# Designing a nanobody against the toxin RelE

Our target was RelE, the toxin of a bacterial addiction module. The site combined a helical stretch with neighbouring loops and strand residues, offering both charged and hydrophobic surfaces.

The target sequence: MKLEFIYYSTRVERVILGLPKDLLTDFFAVQKMMIENGPNLGLPYTRAMGDGLFEIRLEAKDNIARVFYCTFKKSNIVILHSFIKKTRTTPDRELQLAKKRLKEVKQNG

The starting nanobody: QVKLQQSGGGLVQPGGSLRLSCAASESLLSDDVMGWYRQAPGNQRELVATIFSSGKTNYADSVKGRFTISRDNAKNTVYLQMNNLEPGDTAVYYCNLVRLDPDGRRQHYWGQGTQVTVSS

Backbone model:
Amino acid sequence: MKLEFIYYSTRVERVILGLPKDLLTDFFAVQKMMIENGPNLGLPYTRAMGDGLFEIRLEAKDNIARVFYCTFKKSNIVILHSFIKKTRTTPDRELQLAKKRLKEVKQNG
Amino acid sequence: QVKLQQSGGGLVQPGGSLRLSCAASESLLSDDVMGWYRQAPGNQRELVATIFSSGKTNYADSVKGRFTISRDNAKNTVYLQMNNLEPGDTAVYYCNLVRLDPDGRRQHYWGQGTQVTVSS
């Protein structure tokens, strides 16, 4: 079964592809591992956030980012939101946006 | 901090088998990801096999069906069983551990390297 990455919107895709080069390189590396091993790699690369929400954990020398996703129809990974992390914890604003988009994906599925 | 001590390797004829071992100086944590890389002269280090904390494994296409990665958490050891070896498998093999530090970053630990030579 082949995993496919789907973006919630073209804006989400643009934000991911516009990441600093080293973060984008890490994203493609983790993406490759997920395609080969399934969507739930586990720490240190991914983490379950509860209620069907997951995060990909990206890092580079000077930056950390998080990419929220869910699984859809067993073979799709839907990228919901991403942000560059400025603090040790995820700002509530970022998490709530991802949760809102998760609900929309589940309702429209 | 974590030290990885490799053993095994050596000279083998084509079609032969070797088993590499890599022992960690500390208990393996549930989130640790172990793997094997190799580097032939003049080439970049390449991933050979990975074993995730879930027990899932991943292999480079060039070794699929011939190599098997496994881990023994009681012995803090990861193994690479290499079967049907080919001259193209000649390389220095490196054990790798990826562990989260307290800041949530991935830290890589490397073993010292083990030469594997498959004579043509």

Residues are numbered sequentially along each chain, not by an antibody scheme. All the structures and binding effects here were computed, not measured in a laboratory.

At the outset, the nanobody's CDR2 lay against target Glu36, Asn37, Leu41 and Tyr45, while CDR1 touched Leu43. CDR3 reached target Asp26, Pro44, Glu59 and Arg88. Every edit was made to the nanobody and judged against the best design so far, which we'll call the reference.

## 1. Lys56Tyr and Thr57Val

Together, these CDR2 edits were expected to help. Lys56 had hydrogen-bonded to the backbone of target Asn37, whereas tyrosine packed along Asn37, Gly38, Asn40 and Leu41. Position 57 went from grazing Asn37 to making no steady contact. A broad ring plausibly suited that loop, though this design could not separate the edits. Both entered the reference.

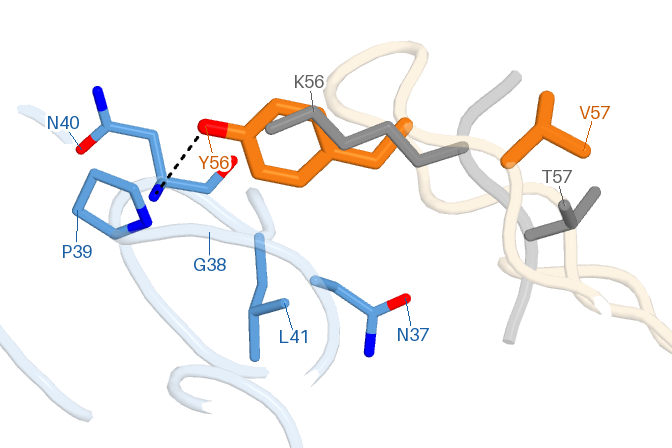
Lys56Tyr and Thr57Val beside target Asn37 to Leu41, with old side chains gray, new ones orange and target residues blue. Throughout, dashed lines are the polar contacts of just the one model drawn; the text counts only contacts that most of the models share.

## 2. Pro102Gly

This CDR3 edit was expected to make little difference. Proline had no steady target contact, and glycine gained a backbone hydrogen bond to target Arg88. Added flexibility may have offset that bond. Proline stayed.

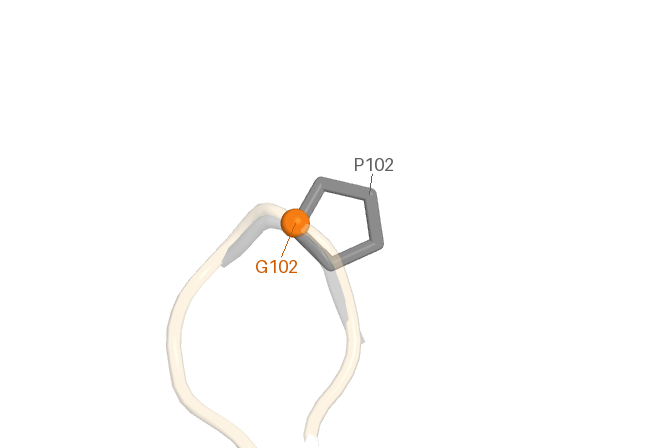
Pro102Gly, with no target residue near enough to draw.

## 3. Asn58Ser

The prediction for Asn58Ser was essentially unchanged. The smaller CDR2 side chain exchanged packing against target Asn37 for a hydrogen bond to it, apparently an even trade. The reference kept asparagine.

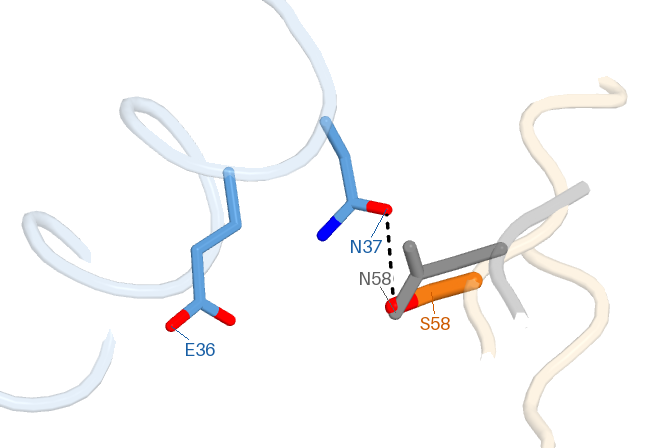
Asn58Ser beside target Glu36 and Asn37.

## 4. Tyr56Leu

Leucine here was expected to hurt. Tyrosine had covered target Asn37, Gly38, Asn40 and Leu41, but leucine reached only Asn37. Hydrophobicity alone seemed a poor substitute for the ring's reach, and tyrosine remained.

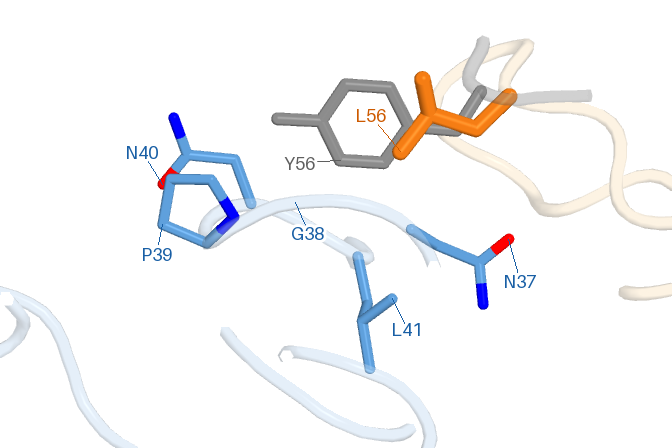
Tyr56Leu beside target Asn37 to Leu41.

## 5. Val33Ala

Trimming this CDR1 residue was also expected to hurt. Valine had brushed target Leu43, Pro44 and Tyr45. Alanine brushed only the last two, although nanobody Val98 now packed against Pro44. Valine probably filled useful space even with such light contacts, and it stayed.

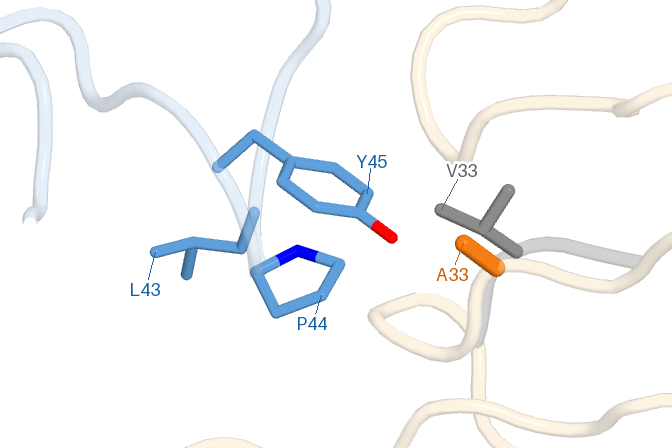
Val33Ala beside target Leu43, Pro44 and Tyr45.

## 6. Ser54Gly

We saw no appreciable predicted effect from Ser54Gly. In CDR2, serine had packed against target Leu41 and hydrogen-bonded to the backbones of Asn40 and Leu41. Glycine kept only the backbone-to-backbone bond with Leu41, suggesting that the side chain added little. The edit was not adopted.

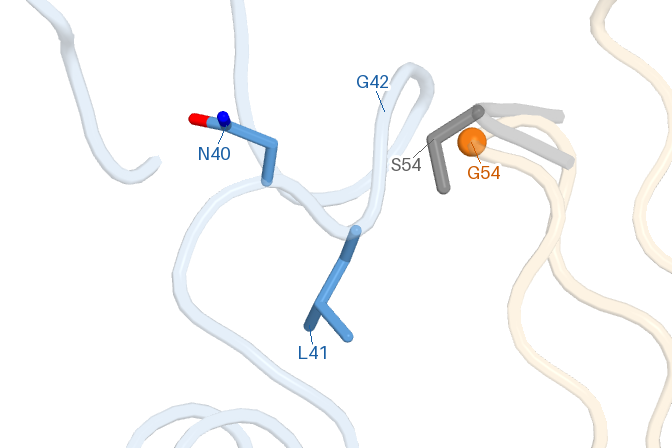
Ser54Gly beside target Asn40, Leu41 and Gly42.

## 7. Asn58Ile and Pro102Asp

This pair was expected to hurt badly. Asn58 had rested against target Asn37, while Pro102 had no steady partner. Afterwards the nanobody could not be placed reliably, leaving no new contacts to interpret and no way to blame either edit. Both were dropped.

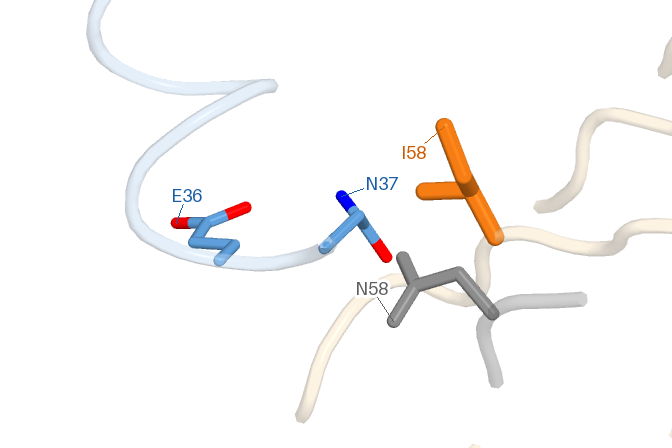
Asn58Ile beside target Glu36 and Asn37.

## 8. Phe52Leu

Shrinking this CDR2 residue was expected to help. Phenylalanine had touched target Met33, Asn37, Leu41 and Tyr45, and leucine kept just Leu41 and Tyr45. Meanwhile, nanobody Asn58 gained a hydrogen bond to target Lys32. Perhaps the smaller side chain let CDR2 settle better against the helix while preserving hydrophobic packing. Leu52 joined the reference.

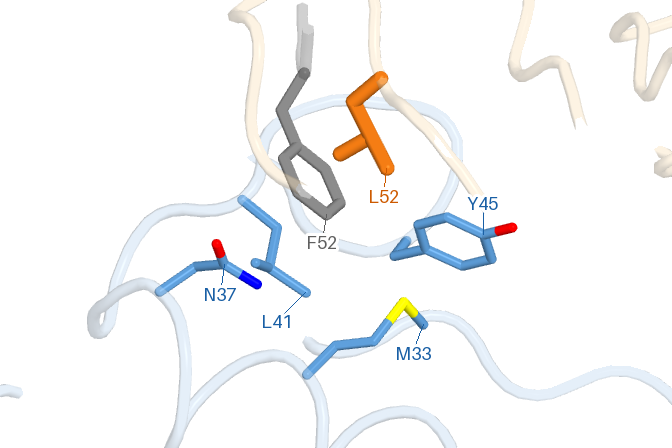
Phe52Leu among target Met33, Asn37, Leu41 and Tyr45.

## 9. Arg106Asn

A large predicted loss followed this CDR3 edit. Arginine had formed salt bridges with target Asp26 and Glu59, packed against Pro44, Tyr45 and Glu59, and hydrogen-bonded to Glu59 through its backbone. Asparagine gave no dependable binding position, presumably because it lacked both the charge and the length. Arginine stayed.

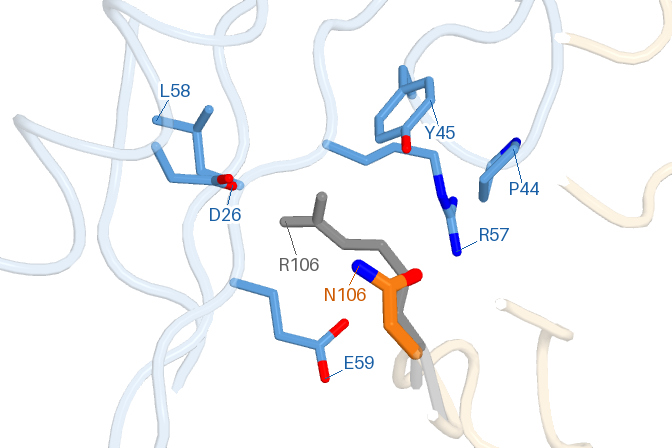
Arg106Asn overlaid on the reference pose, near target Asp26, Tyr45 and Glu59.

## 10. Val57Thr

Restoring threonine was expected to be neutral. Both residues hydrogen-bonded to target Asn37 through their backbone, although nanobody Asp103 lost its salt bridge with target Arg88. This suggested that Tyr56 had supplied most of the gain in design 1. The reference kept valine.

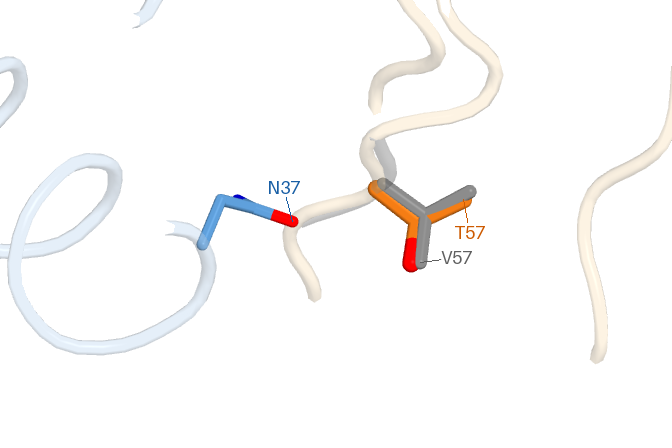
Val57Thr beside target Asn37.

## 11. Leu100Arg

This CDR3 edit was expected to hurt severely. Leucine had packed against target Leu43 and Pro44, and with arginine the modelled placement became uncertain. A long, charged side chain probably fitted poorly on that hydrophobic patch, so leucine remained.

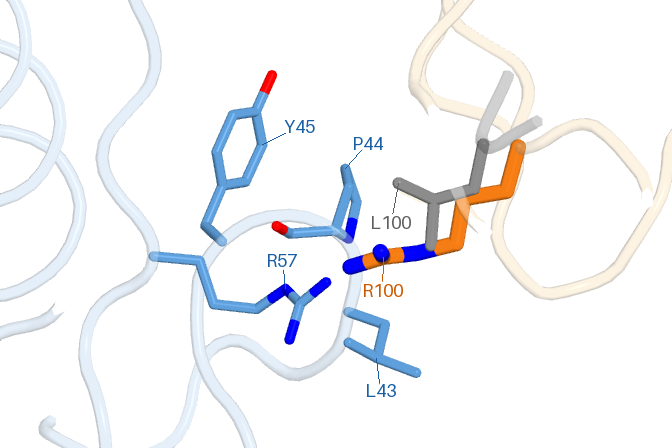
Leu100Arg overlaid on the reference pose, near target Leu43, Pro44 and Arg57.

## 12. Arg106Trp

Tryptophan, too, was expected to hurt greatly. Arginine's contacts with target Asp26, Pro44, Tyr45 and Glu59 gave way to a complex too uncertain to read. A large ring offers packing surface but cannot form salt bridges, so bulk alone appeared insufficient. The edit was discarded.

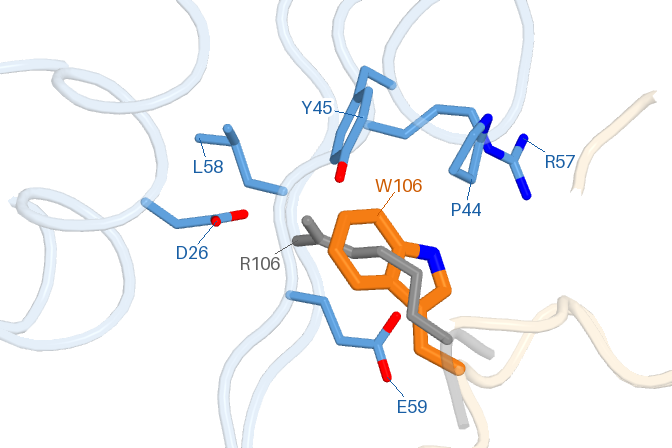
Arg106Trp overlaid on the reference pose, near target Asp26, Tyr45 and Glu59.

## 13. Tyr56Lys and Asn58Ser

The expected net effect was negligible. Lysine kept tyrosine's contact with target Asn37 but exchanged Leu41 packing for a hydrogen bond to the Asn40 backbone. Serine bonded to target Glu36, replacing asparagine's contacts with Lys32 and Met33. Nanobody Leu52 also lost target Tyr45, and Asp103 lost target Arg88. Gains and losses may have cancelled, and the reference stood.

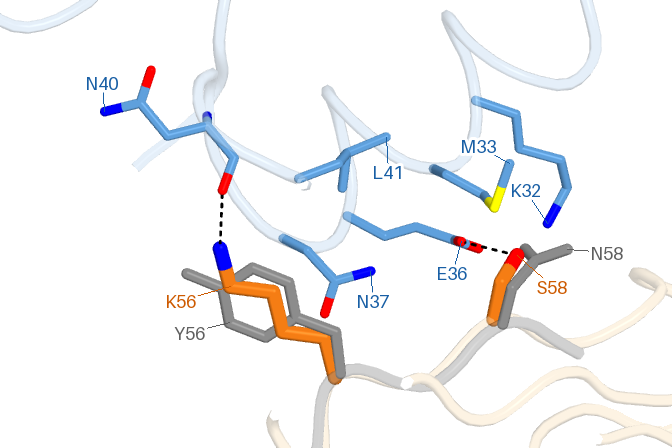
Tyr56Lys and Asn58Ser near target Lys32, Glu36, Asn37 and Leu41.

## 14. Val57Tyr and Asn58Arg

These two were expected to hurt considerably. Position 57 kept its backbone bond to target Asn37. Arginine gave up asparagine's bond to Lys32, packed against Met33 and Asn37, and formed a salt bridge with Glu36. But the nanobody shifted: its Val33 and Leu52 lost target Tyr45, and its Tyr56 lost target Leu41. The new salt bridge apparently could not repay that packing. Neither edit was kept.

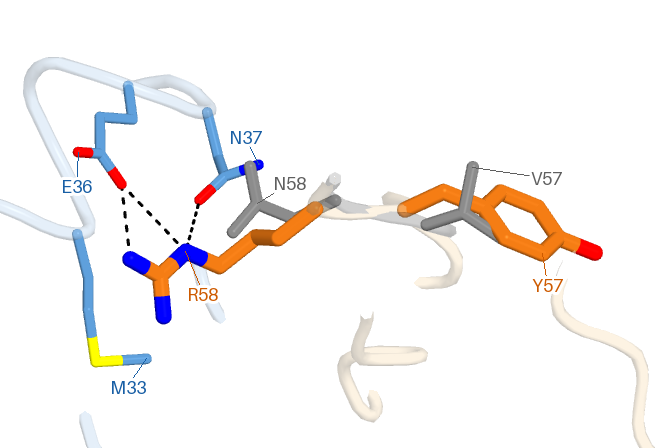
Val57Tyr and Asn58Arg near target Met33, Glu36 and Asn37, with the old binder overlaid on the new pose.

## 15. Leu100Phe and Arg106Met

Here the prediction worsened sharply. Leu100 had covered target Leu43 and Pro44, Arg106 had bridged Asp26 and Glu59, and the variant had no convincing placement. Losing arginine's charge would fit designs 9 and 12, but phenylalanine's share remained unknown. Both edits were rejected.

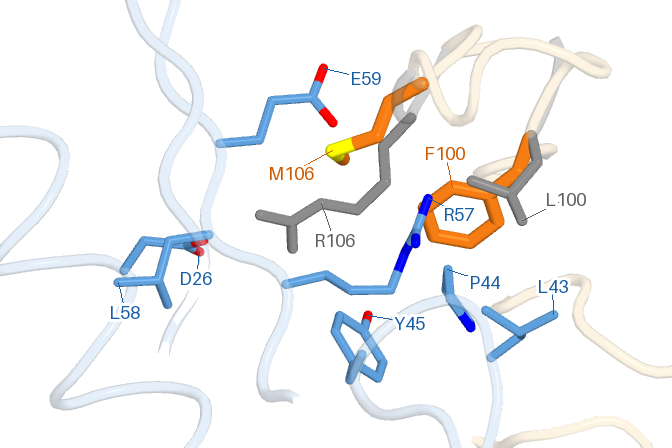
Leu100Phe and Arg106Met overlaid on the reference pose, near target Asp26, Pro44 and Glu59.

## 16. Asn58Ser

This time, serine was expected to help. Asparagine had bonded to target Lys32 and packed against Met33, whereas serine hydrogen-bonded to both Lys32 and Glu36. Remember that the same edit was neutral in design 3, alongside Phe52. Leu52 may have brought the small hydroxyl within reach of both partners. Ser58 entered the reference.

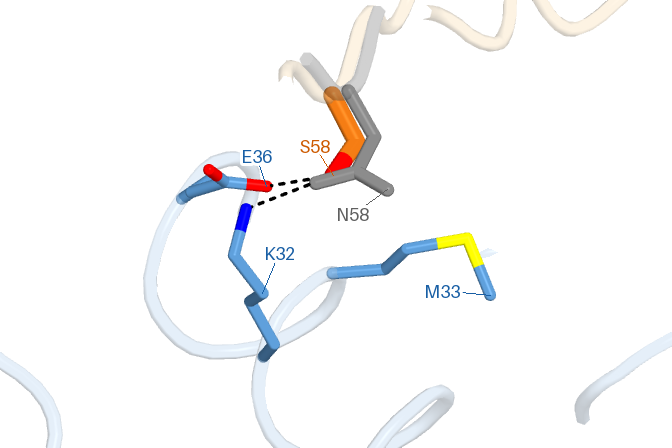
Asn58Ser beside target Lys32, Met33 and Glu36.

## 17. Ser58Lys and Arg105Phe

This combination was expected to hurt heavily. Ser58 had bonded to target Lys32 and Glu36. In CDR3, Arg105 had formed a salt bridge with target Glu59, packed against Glu59 and Ile64, and bonded to the Ala60 and Lys61 backbones. No trustworthy complex emerged. Repulsion from Lys32 or loss of arginine's polar contacts could each have contributed. Both edits were dropped.

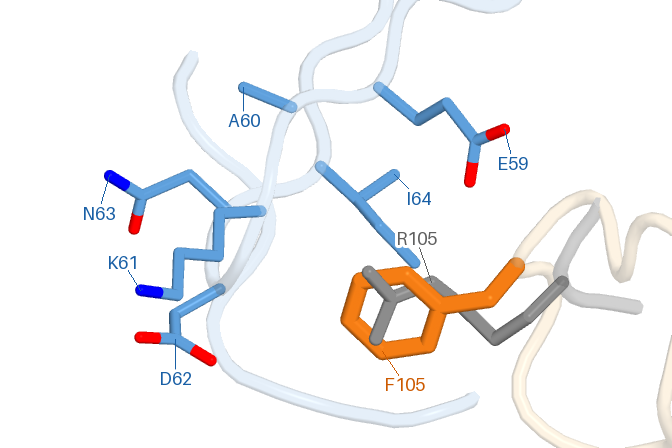
Arg105Phe beside target Glu59 to Ile64.

## 18. Val57Gly

Glycine was expected to hurt. The backbone bond to target Asn37 survived, so the contacts did not explain the loss. Valine and threonine both branch close to the backbone and may have steadied CDR2 as glycine could not. Valine stayed.

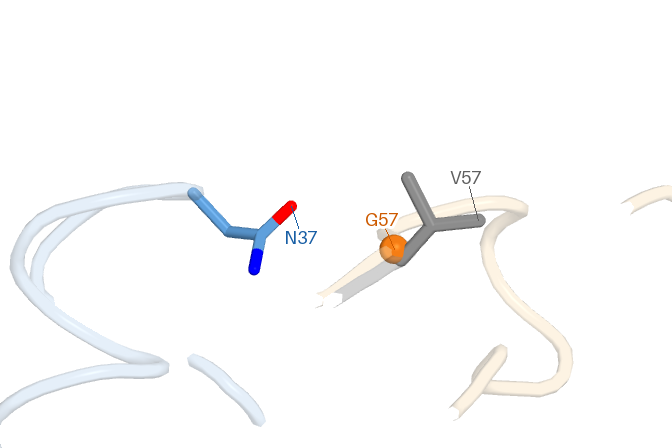
Val57Gly beside target Asn37.

## What the predictions favor

The best overall was design 16, carrying Phe52Leu, Lys56Tyr, Thr57Val and Asn58Ser. It was predicted to bind far better than the starting nanobody, with a confidently modelled interface.

Its sequence: QVKLQQSGGGLVQPGGSLRLSCAASESLLSDDVMGWYRQAPGNQRELVATILSSGYVSYADSVKGRFTISRDNAKNTVYLQMNNLEPGDTAVYYCNLVRLDPDGRRQHYWGQGTQVTVSS

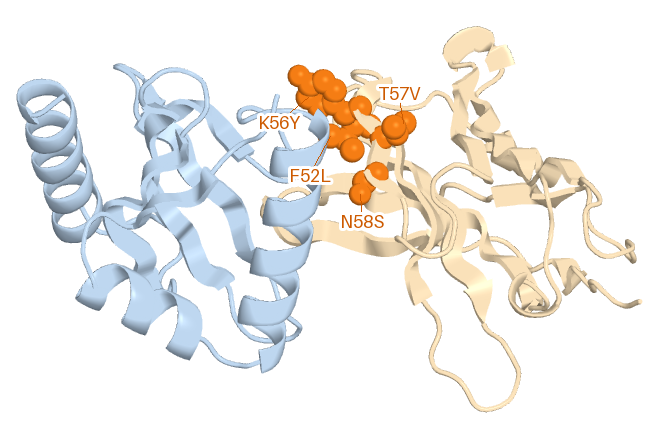
The final complex, with the target pale blue, the nanobody pale orange and changed side chains as orange spheres.

So what did RelE want? In CDR3, the predictions favored arginine at 106, reaching target Asp26 and Glu59. Arg105 also engaged Glu59, though it was never changed alone. Across the target's Leu41, Leu43, Pro44 and Tyr45, they favored modest hydrophobic side chains at nanobody positions 33, 52 and 100, with a broad tyrosine at 56 against target Asn37 and Leu41. Position 57 suited valine or threonine. With Leu52 present, position 58 suited a small serine between target Lys32 and Glu36.

The predictions argued against removing the charge at 106, putting arginine at 100, or trimming to alanine at 33, leucine at 56 or glycine at 57. Larger or hydrophobic replacements at 58 also fared poorly, although always alongside another edit.